Researcher: A leucine on one strand of the target lies against both a helix and a strand of our 66-residue minibinder. The target is a bacterial Ig-like domain-containing protein from Erysipelotrichaceae, possibly one domain of it.

Target sequence: MKAKRIVALTLLTCLLMGCQQADKTAKNDQSTVELIQTDDNWGIALSSTDVSNTGLTLICSQNGGEITGELQTGEKYWIEEKVDGKWQELSTPEKPIWQDLSYTIKMQNLTQWDIQWSDLYGTLPQGEYRIGKEIQDFRGGSDYDEKAYYAEFVIE

Starting binder: SEELLRELRRELQAKADAADPSQAPRVARELAAYARRVLREAGVKAPIMLVIKFGKGLPIYPFNLQ

Here is the predicted structure of the unmutated complex.
């Protein structure tokens, strides 16, 4: 539950008519610029944007690194919350069933996914979180290496 | 250096904030070209990805800067 309620709304009644102080509105649509440099051996970094309490856009950058096959991921993800300095995986009402689909990670580029987690986790309360995905360097059949990657985000 | 990248990011951020979103593809390419020049002149050889988003719900523009 957010502590900041609409009590300020009643204080702003006069502002509806005369003062369109849109500083906050303009800043909510402000641009984002990132310079990404990673020492990951596959050149992968995960990040997030457009964060809400029901979803986010997950961004996977790939640049540099040493890859021996084709970088792939699936539909599976999970969310962890930081509690007392430790990451704890959020529970789901039922075990998720993930389609057995794979997606190629774009090399020297971005791959992005729209994540809508309300069916698994509902509406997340205020807190510090990270979303995880497994990424494989797939060479064929059962020949692959696999690592988990995380993007941290905050629900305010 | 980390200081160079922080300063470059800050400068790129300011330019992106000032841009007209209707010109986003052109502005993004111009910012990438500028960033490449800055990094080249500084002798930076590490792989760096520039990622620009001009507003919530708008497209994301990635550039490999090497």
């Amino acid at each position: 539950m957010k502590a900041k309620r609409i009590v300020a709304l009643t204080l702003l009644t006069c502002l509806l008519m005369g003062c369109q102080q849109a500083d906050k509105t303009a800043k909510n649509d402000q641009s984002t610029v990132e310079l990404i440099q990673t020492d990951d051996n596959w050149g992968i970094a995960l990040s997030s944007t457009d964060v809400s309490n029901t979803g986010l856009t997950l961004i996977c950058s790939q640049n540099g690194g040493e890859i021996t096959g084709e970088l792939q991921t699936g539909e599976k993800y999970w969310i962890e919350e930081k509690v007392d300095g430790k990451w704890q995986e959020l529970s789901t009402p039922e075990k998720p069933i993930w389609q057995d689909l794979s997606y190629t990670i774009k090399m020297q580029n971005l791959t992005q996914w729209d994540i809508q987690w309300s069916d698994l986790y509902g509406t997340l309360p205020q807190g510090e979180y990270r979303i995880g995905k497994e990424i494989q360097d797939f060479r064929g059949g059962s020949d692959y290496d696999e690592k988990a990657y995380y993007a941290e985000f905050v629900i305010e | 250096s980390e200081e160079l990248l922080r300063e470059l990011r800050r400068e790129l951020q300011a330019k992106a904030d000032a841009a007209d979103p209707s010109q986003a593809p052109r502005v993004a390419r111009e910012l990438a070209a500028y960033a490449r020049r800055v990094l080249r002149e500084a002798g930076v050889k590490a792989p760096i990805m520039l990622v620009i988003k001009f507003g919530k719900g708008l497209p994301i523009y990635p550039f490999n800067l090497q």

Modeller: That is target L35. The binder's first strand pairs with target T32, E34 and I36, while its first helix covers V33 and L35. Every structure and outcome here comes from computation, with nothing measured in an assay.

Researcher: Each mutant builds on the current lead. How do binder edits R9->L, A46->L and G55->V change affinity?

Modeller: They probably lower it sharply. No reliable complex is predicted. R9 covered target V33 and L35 and hydrogen-bonded to V33's backbone, which a leucine side chain cannot do. The loop edits alter marginal contacts but may share the blame.

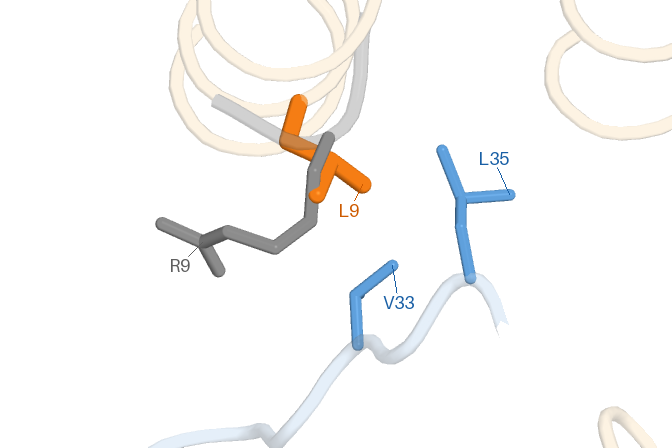
R9->L overlaid on the earlier pose near target V33 and L35, with the old side chain gray, the new orange and target residues blue. These views use one predicted model apiece and draw its polar contacts as dashes; some don't hold up in repeat predictions, and the text doesn't count them.

Researcher: Say whether L50->N with G55->A hurts or helps binding.

Modeller: It hurts badly in the prediction, leaving no convincing placement. L50 rested on target L35, a greasy neighbour that polar asparagine probably suits poorly. Replacing glycine may also strain the loop.

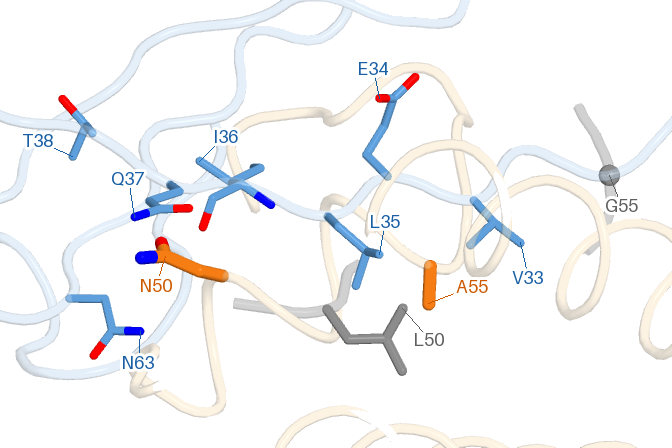
L50->N and G55->A overlaid on the earlier pose beside target V33 through T38.

Researcher: Does I60->S make the binder stickier?

Modeller: Yes, it is predicted to be stickier, and becomes the current lead. This loop residue trades packing against target I59 for a hydrogen bond to T49, whose hydroxyl suits serine. Binder P47 also gains a backbone bond to target T38, though some packing elsewhere is lost.

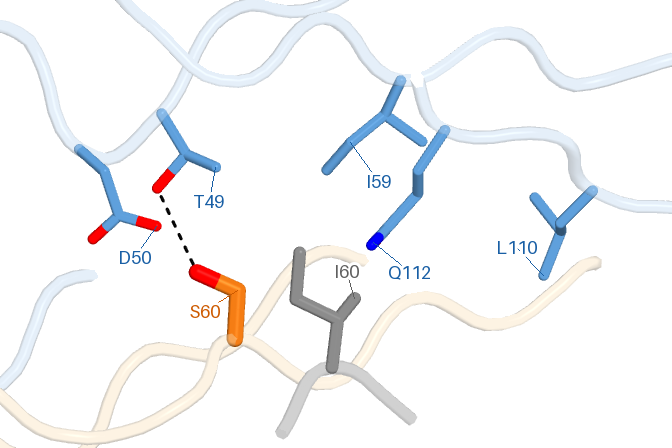
I60->S with target T49, D50 and I59.

Researcher: Does the V51->K mutant bind less or more avidly than the current lead?

Modeller: Far less avidly, as modelled. This strand position keeps its backbone bond to target E34 but loses contact with I59. Lysine forms no salt bridge with E34, so its charge may go uncompensated.

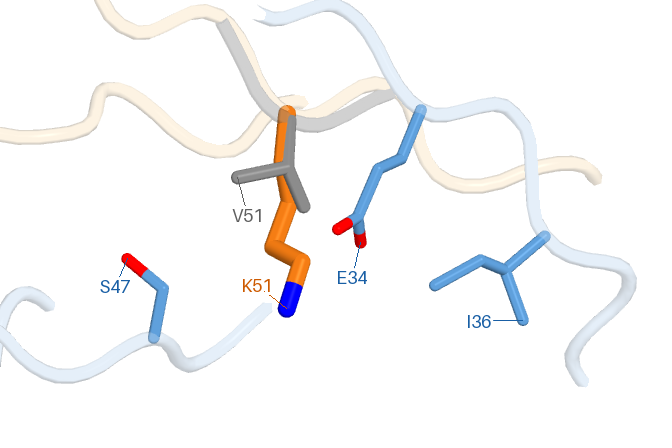
V51->K with target E34, I36 and S47, the old binder overlaid on the new pose.

Researcher: Predict the consequence of P47->N, M49->E and S60->I for target engagement.

Modeller: Probably much weaker engagement, with no dependable pose. Strand residue M49 lay against target A45 and S61, where burying a charge could be costly. Position 60 also loses the hydroxyl that suited target T49, so no edit is singled out.

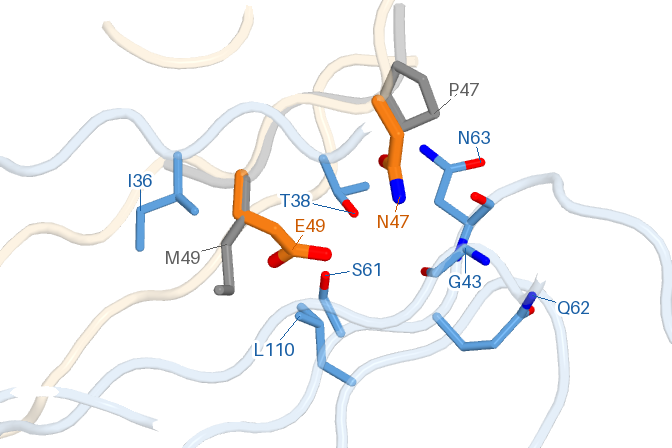
M49->E and P47->N overlaid on the earlier pose near target I36, T38 and S61.

Researcher: Is combining D17->R, M49->E and N64->T neutral for binding?

Modeller: No, it is predicted to be very detrimental, and the docking is uncertain. Besides again charging position 49, it replaces D17, which hydrogen-bonded to target S31, and N64, which bonded to the backbone of target Q62 and N109.

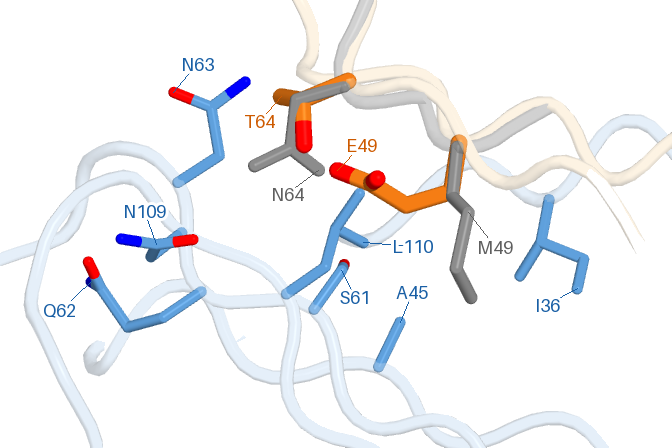
M49->E and N64->T overlaid on the earlier pose near target A45, Q62 and N109.

Researcher: How do V51->Y, K53->T and N64->Q change affinity?

Modeller: They probably lower it greatly. The binder shifts, with tyrosine reaching target T32, I59 and L110. Threonine gives up the salt bridge to target D50, and glutamine loses the bonds to Q62 and N109. Extra aromatic packing apparently cannot compensate.

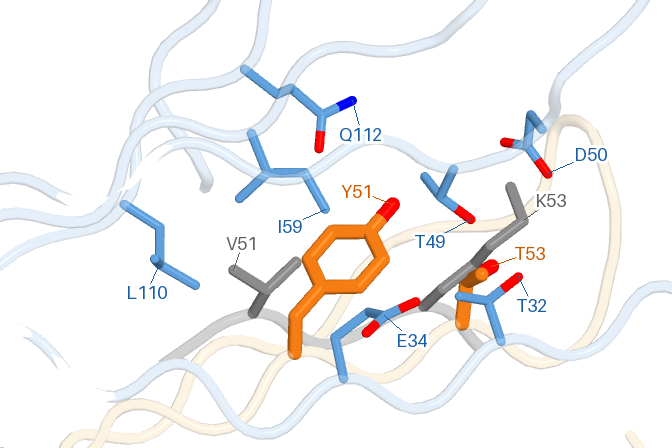
V51->Y and K53->T with target T32, D50, I59 and L110.

Researcher: Does D17->Y hurt or help binding?

Modeller: It is predicted to hurt. This helix residue exchanges its hydrogen bond to target S31 for packing along K27, N28 and D29 and backbone bonds to N28. Those added contacts do not explain the decline.

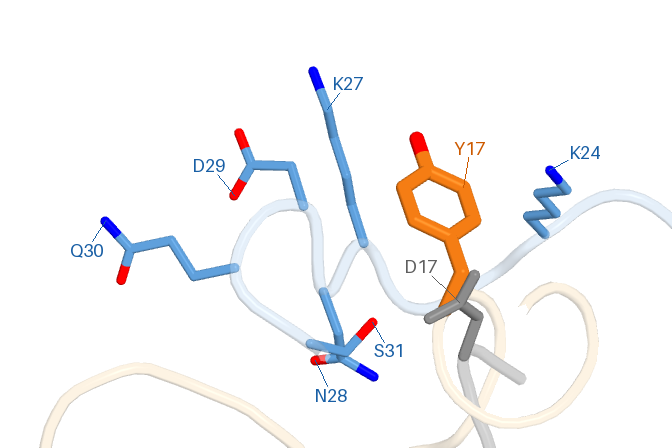
D17->Y with target K27, N28, D29 and S31.

Researcher: Do L8->Y, M49->F and L50->T make the binder stickier?

Modeller: No, it is modelled as far less sticky, without a settled pose. Binder L8 and L50 both touched target L35. Tyrosine may crowd that leucine and threonine cover it poorly, while a rigid ring may not fit where methionine did.

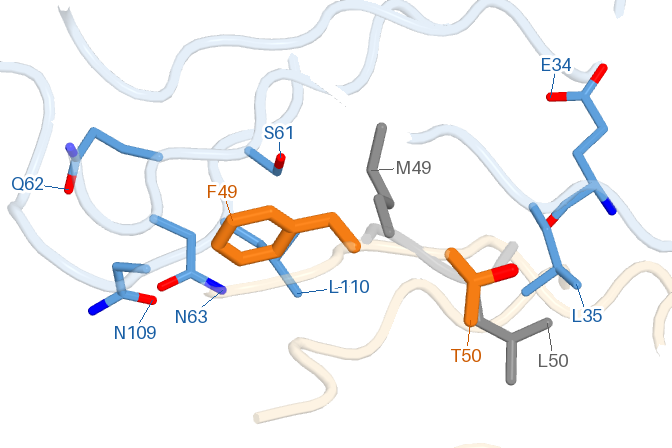
M49->F and L50->T overlaid on the earlier pose near target L35, S61 and L110.

Researcher: Does the F63->L mutant bind less or more avidly?

Modeller: Much less avidly, by prediction. F63, on the second strand, only grazed target L110, and leucine makes no lasting contact. Yet binder L5, L12 and P47 lose interactions, so the ring may support the binder's own fold.

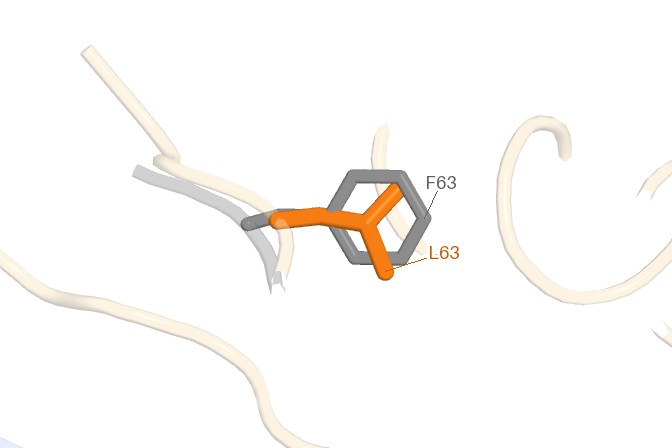
F63->L, with the old binder overlaid on the new pose.

Researcher: What does M49->Q do to target engagement?

Modeller: It probably weakens it greatly, and no trustworthy pose emerges. Glutamine is about as long as methionine but ends in a polar amide. This lone edit suggests that the patch by target A45 and S61 needs a nonpolar partner.

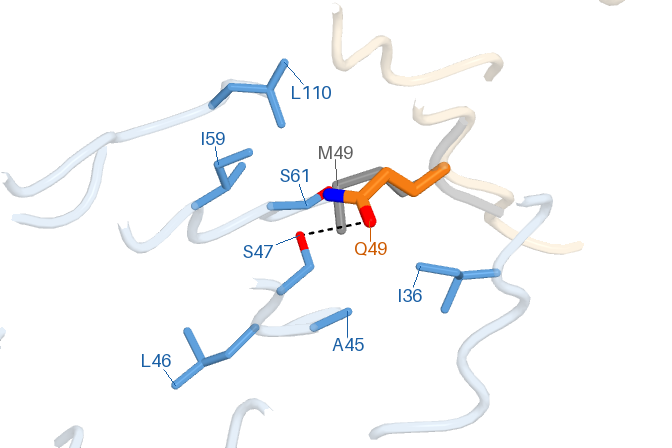
M49->Q with target I36, A45, I59 and S61.

Researcher: Is R29->E with P47->N neutral?

Modeller: Yes, about neutral for predicted binding, and neither is kept. Position 29, on the second helix, has no stable target contact either way. Asparagine preserves proline's contacts with target T38 and N63 and adds hydrogen bonds to N63, while binder I52 leaves target V33.

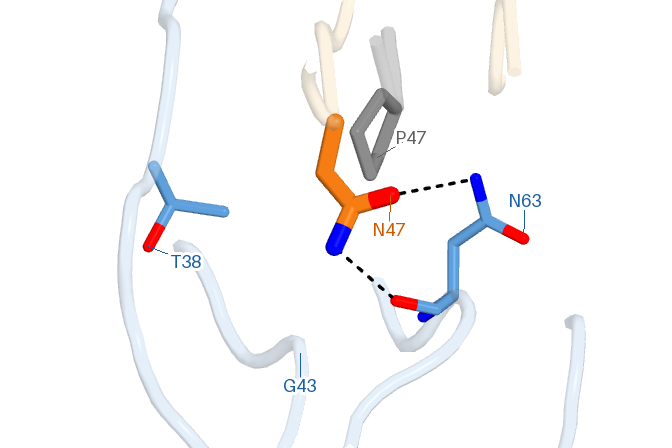
P47->N with target T38, G43 and N63.

Researcher: How do L5->T, M49->E and V51->P change affinity?

Modeller: They probably lower it steeply, and the binder has no clear placement. Proline lacks the backbone hydrogen used in strand pairing, threatening the bond to target E34. The charge at 49 and the change to L5, which touched target Q37, may also contribute.

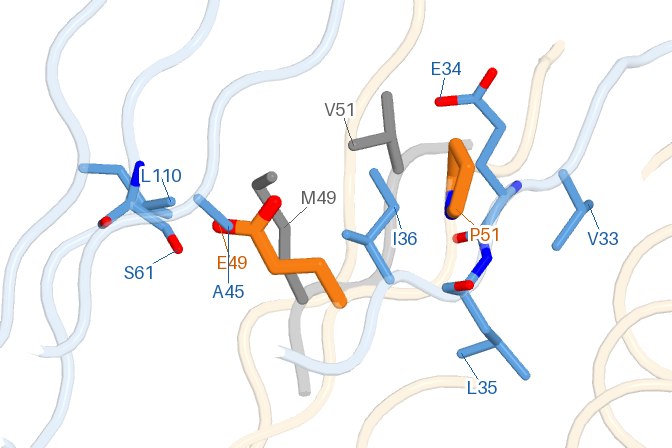
M49->E and V51->P overlaid on the earlier pose near target E34, I36 and A45.

Researcher: Say whether D17->A, I52->V and K53->R hurt or help.

Modeller: They help predicted binding, and all enter the current lead. Arginine moves the salt bridge from target D50 to E34 and hydrogen-bonds to S47, T49 and the S48 backbone. Alanine holds target S31 through its backbone, while valine only brushes V33. Arginine's ability to bond in several directions is a plausible cause, but is not isolated.

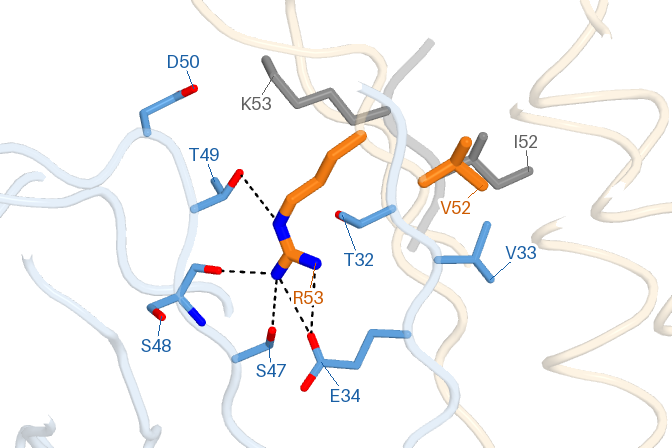
K53->R and I52->V with target V33, E34, S47, S48 and T49.

Researcher: With I48->A and S60->D, is the binder stickier?

Modeller: Yes, stickier as computed, so both are carried forward. Position 48 trades packing against target Q37 for a backbone bond to I36, which may firm up the strand pairing. Aspartate loses the hydrogen bond to target T49 but gains backbone-mediated bonds with D50, despite their like charges. Either edit could be responsible.

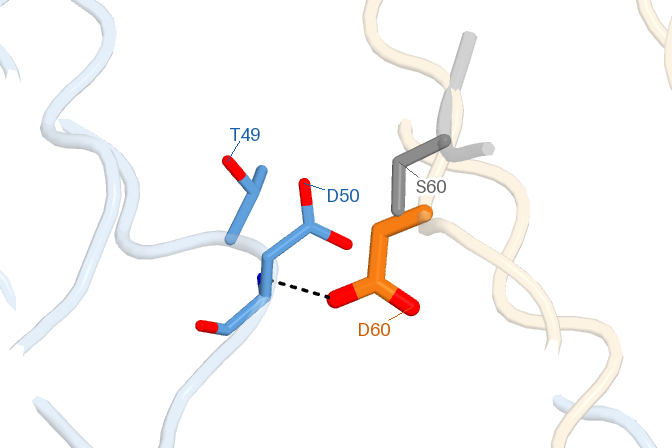
S60->D with target T49 and D50.

Researcher: Does a mutant with M49->W and V51->Y bind less or more avidly than the current lead?

Modeller: Far less avidly, by prediction, with no credible complex. In the current lead, M49 nestles among target I36, A45, L46, S47, I59, S61 and L110. Large rings at 49 and 51 may pry the paired strands apart.

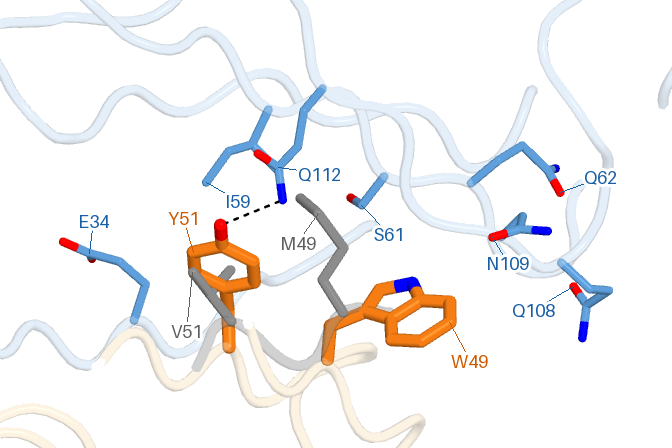
M49->W and V51->Y with target E34, I59 and S61.

Researcher: Predict how K56->A with F63->W affects engagement.

Modeller: Probably no real change, so the current lead stays. Loop position 56 loses its contact with target D29, while binder A17 gains backbone bonds to target K27 and N28. Tryptophan skims target L110 as phenylalanine did, perhaps preserving an aromatic role that leucine could not.

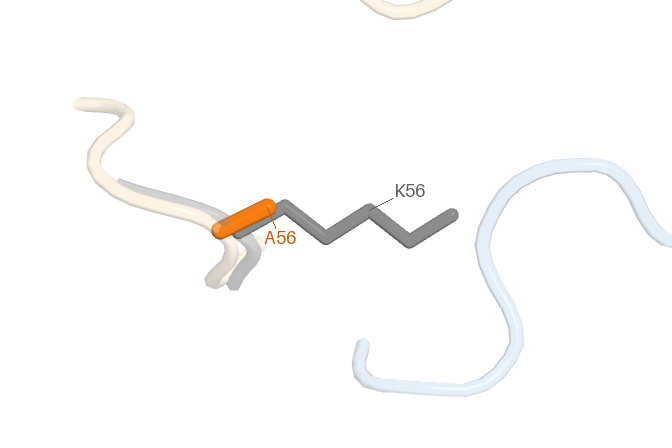
K56->A, with the old binder overlaid on the new pose.

Researcher: Is Q66->T neutral for binding?

Modeller: No, it is predicted to be strongly detrimental. The binder's terminal residue switches from packing against target N63 to hydrogen-bonding with it. Binder Q13 and P47 lose packing along the target strand, but other contacts form, leaving the size of the drop unexplained.

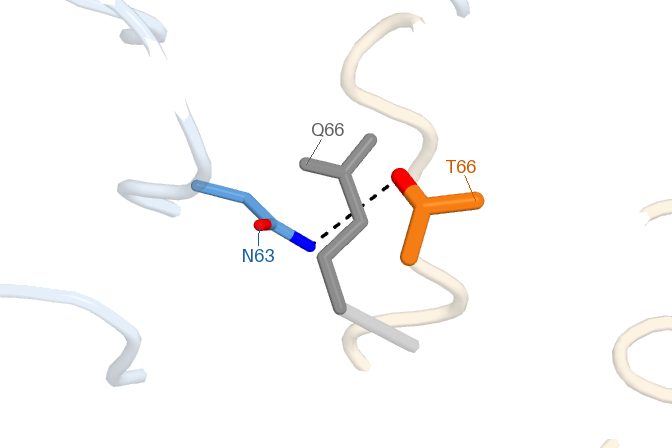
Q66->T with target N63.

Researcher: How do P47->V, M49->T and L65->E change affinity?

Modeller: They probably lower it severely, leaving the pose unresolved. Short, polar threonine is unlikely to fill methionine's pocket. P47 also lay against target L35 and Q37, and glutamate puts a charge where L65 skirted L35.

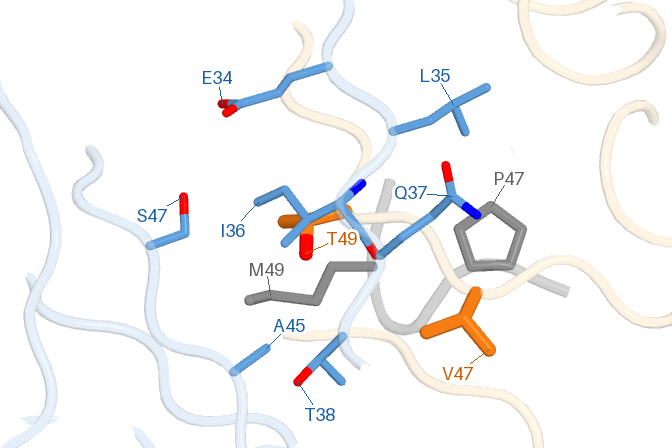
M49->T and P47->V overlaid on the earlier pose near target L35, I36, Q37 and A45.

Researcher: Which design comes out best overall?

Modeller: The one carrying D17->A, I48->A, I52->V, K53->R and I60->D, reached through serine. It has a confidently modelled interface and is predicted to bind far better than the start.

Final sequence: SEELLRELRRELQAKAAAADPSQAPRVARELAAYARRVLREAGVKAPAMLVVRFGKGLPDYPFNLQ

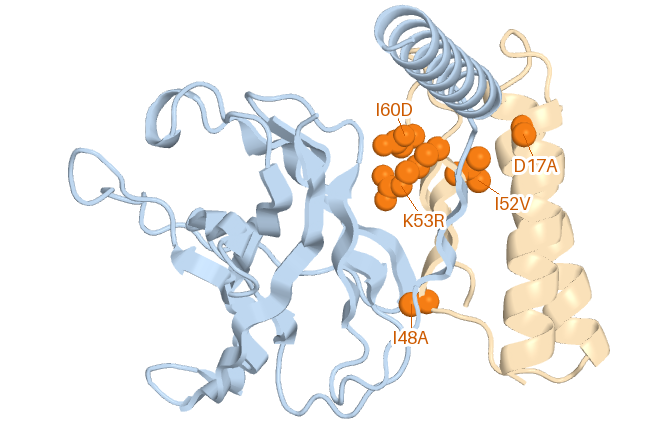
The final complex, with the target pale blue, the binder pale orange and side chains that differ from the start as orange spheres.

Researcher: What does this target want from a binder?

Modeller: The predictions favor a strand, binder residues 48 to 53, paired with target T32, E34 and I36. Beside it, nonpolar binder L8 and L50 cover target L35, while binder R9, L12, Q13 and V52 cover target V33.

On the binder, they favor flexible, nonpolar methionine at 49, compact valine at 51 and a small polar residue at 60, facing target T49 and D50. Arginine at 53, reaching target E34, and alanine at 48 look useful, though each arrives with other edits. They also favor keeping an aromatic ring at 63 and glutamine at 66.

They disfavor tyrosine at 17, glutamine at 49 and lysine at 51. Charge at 49, rings at 49 or 51, proline at 51 and polar residues at 50 also look risky, on the evidence of combined edits only.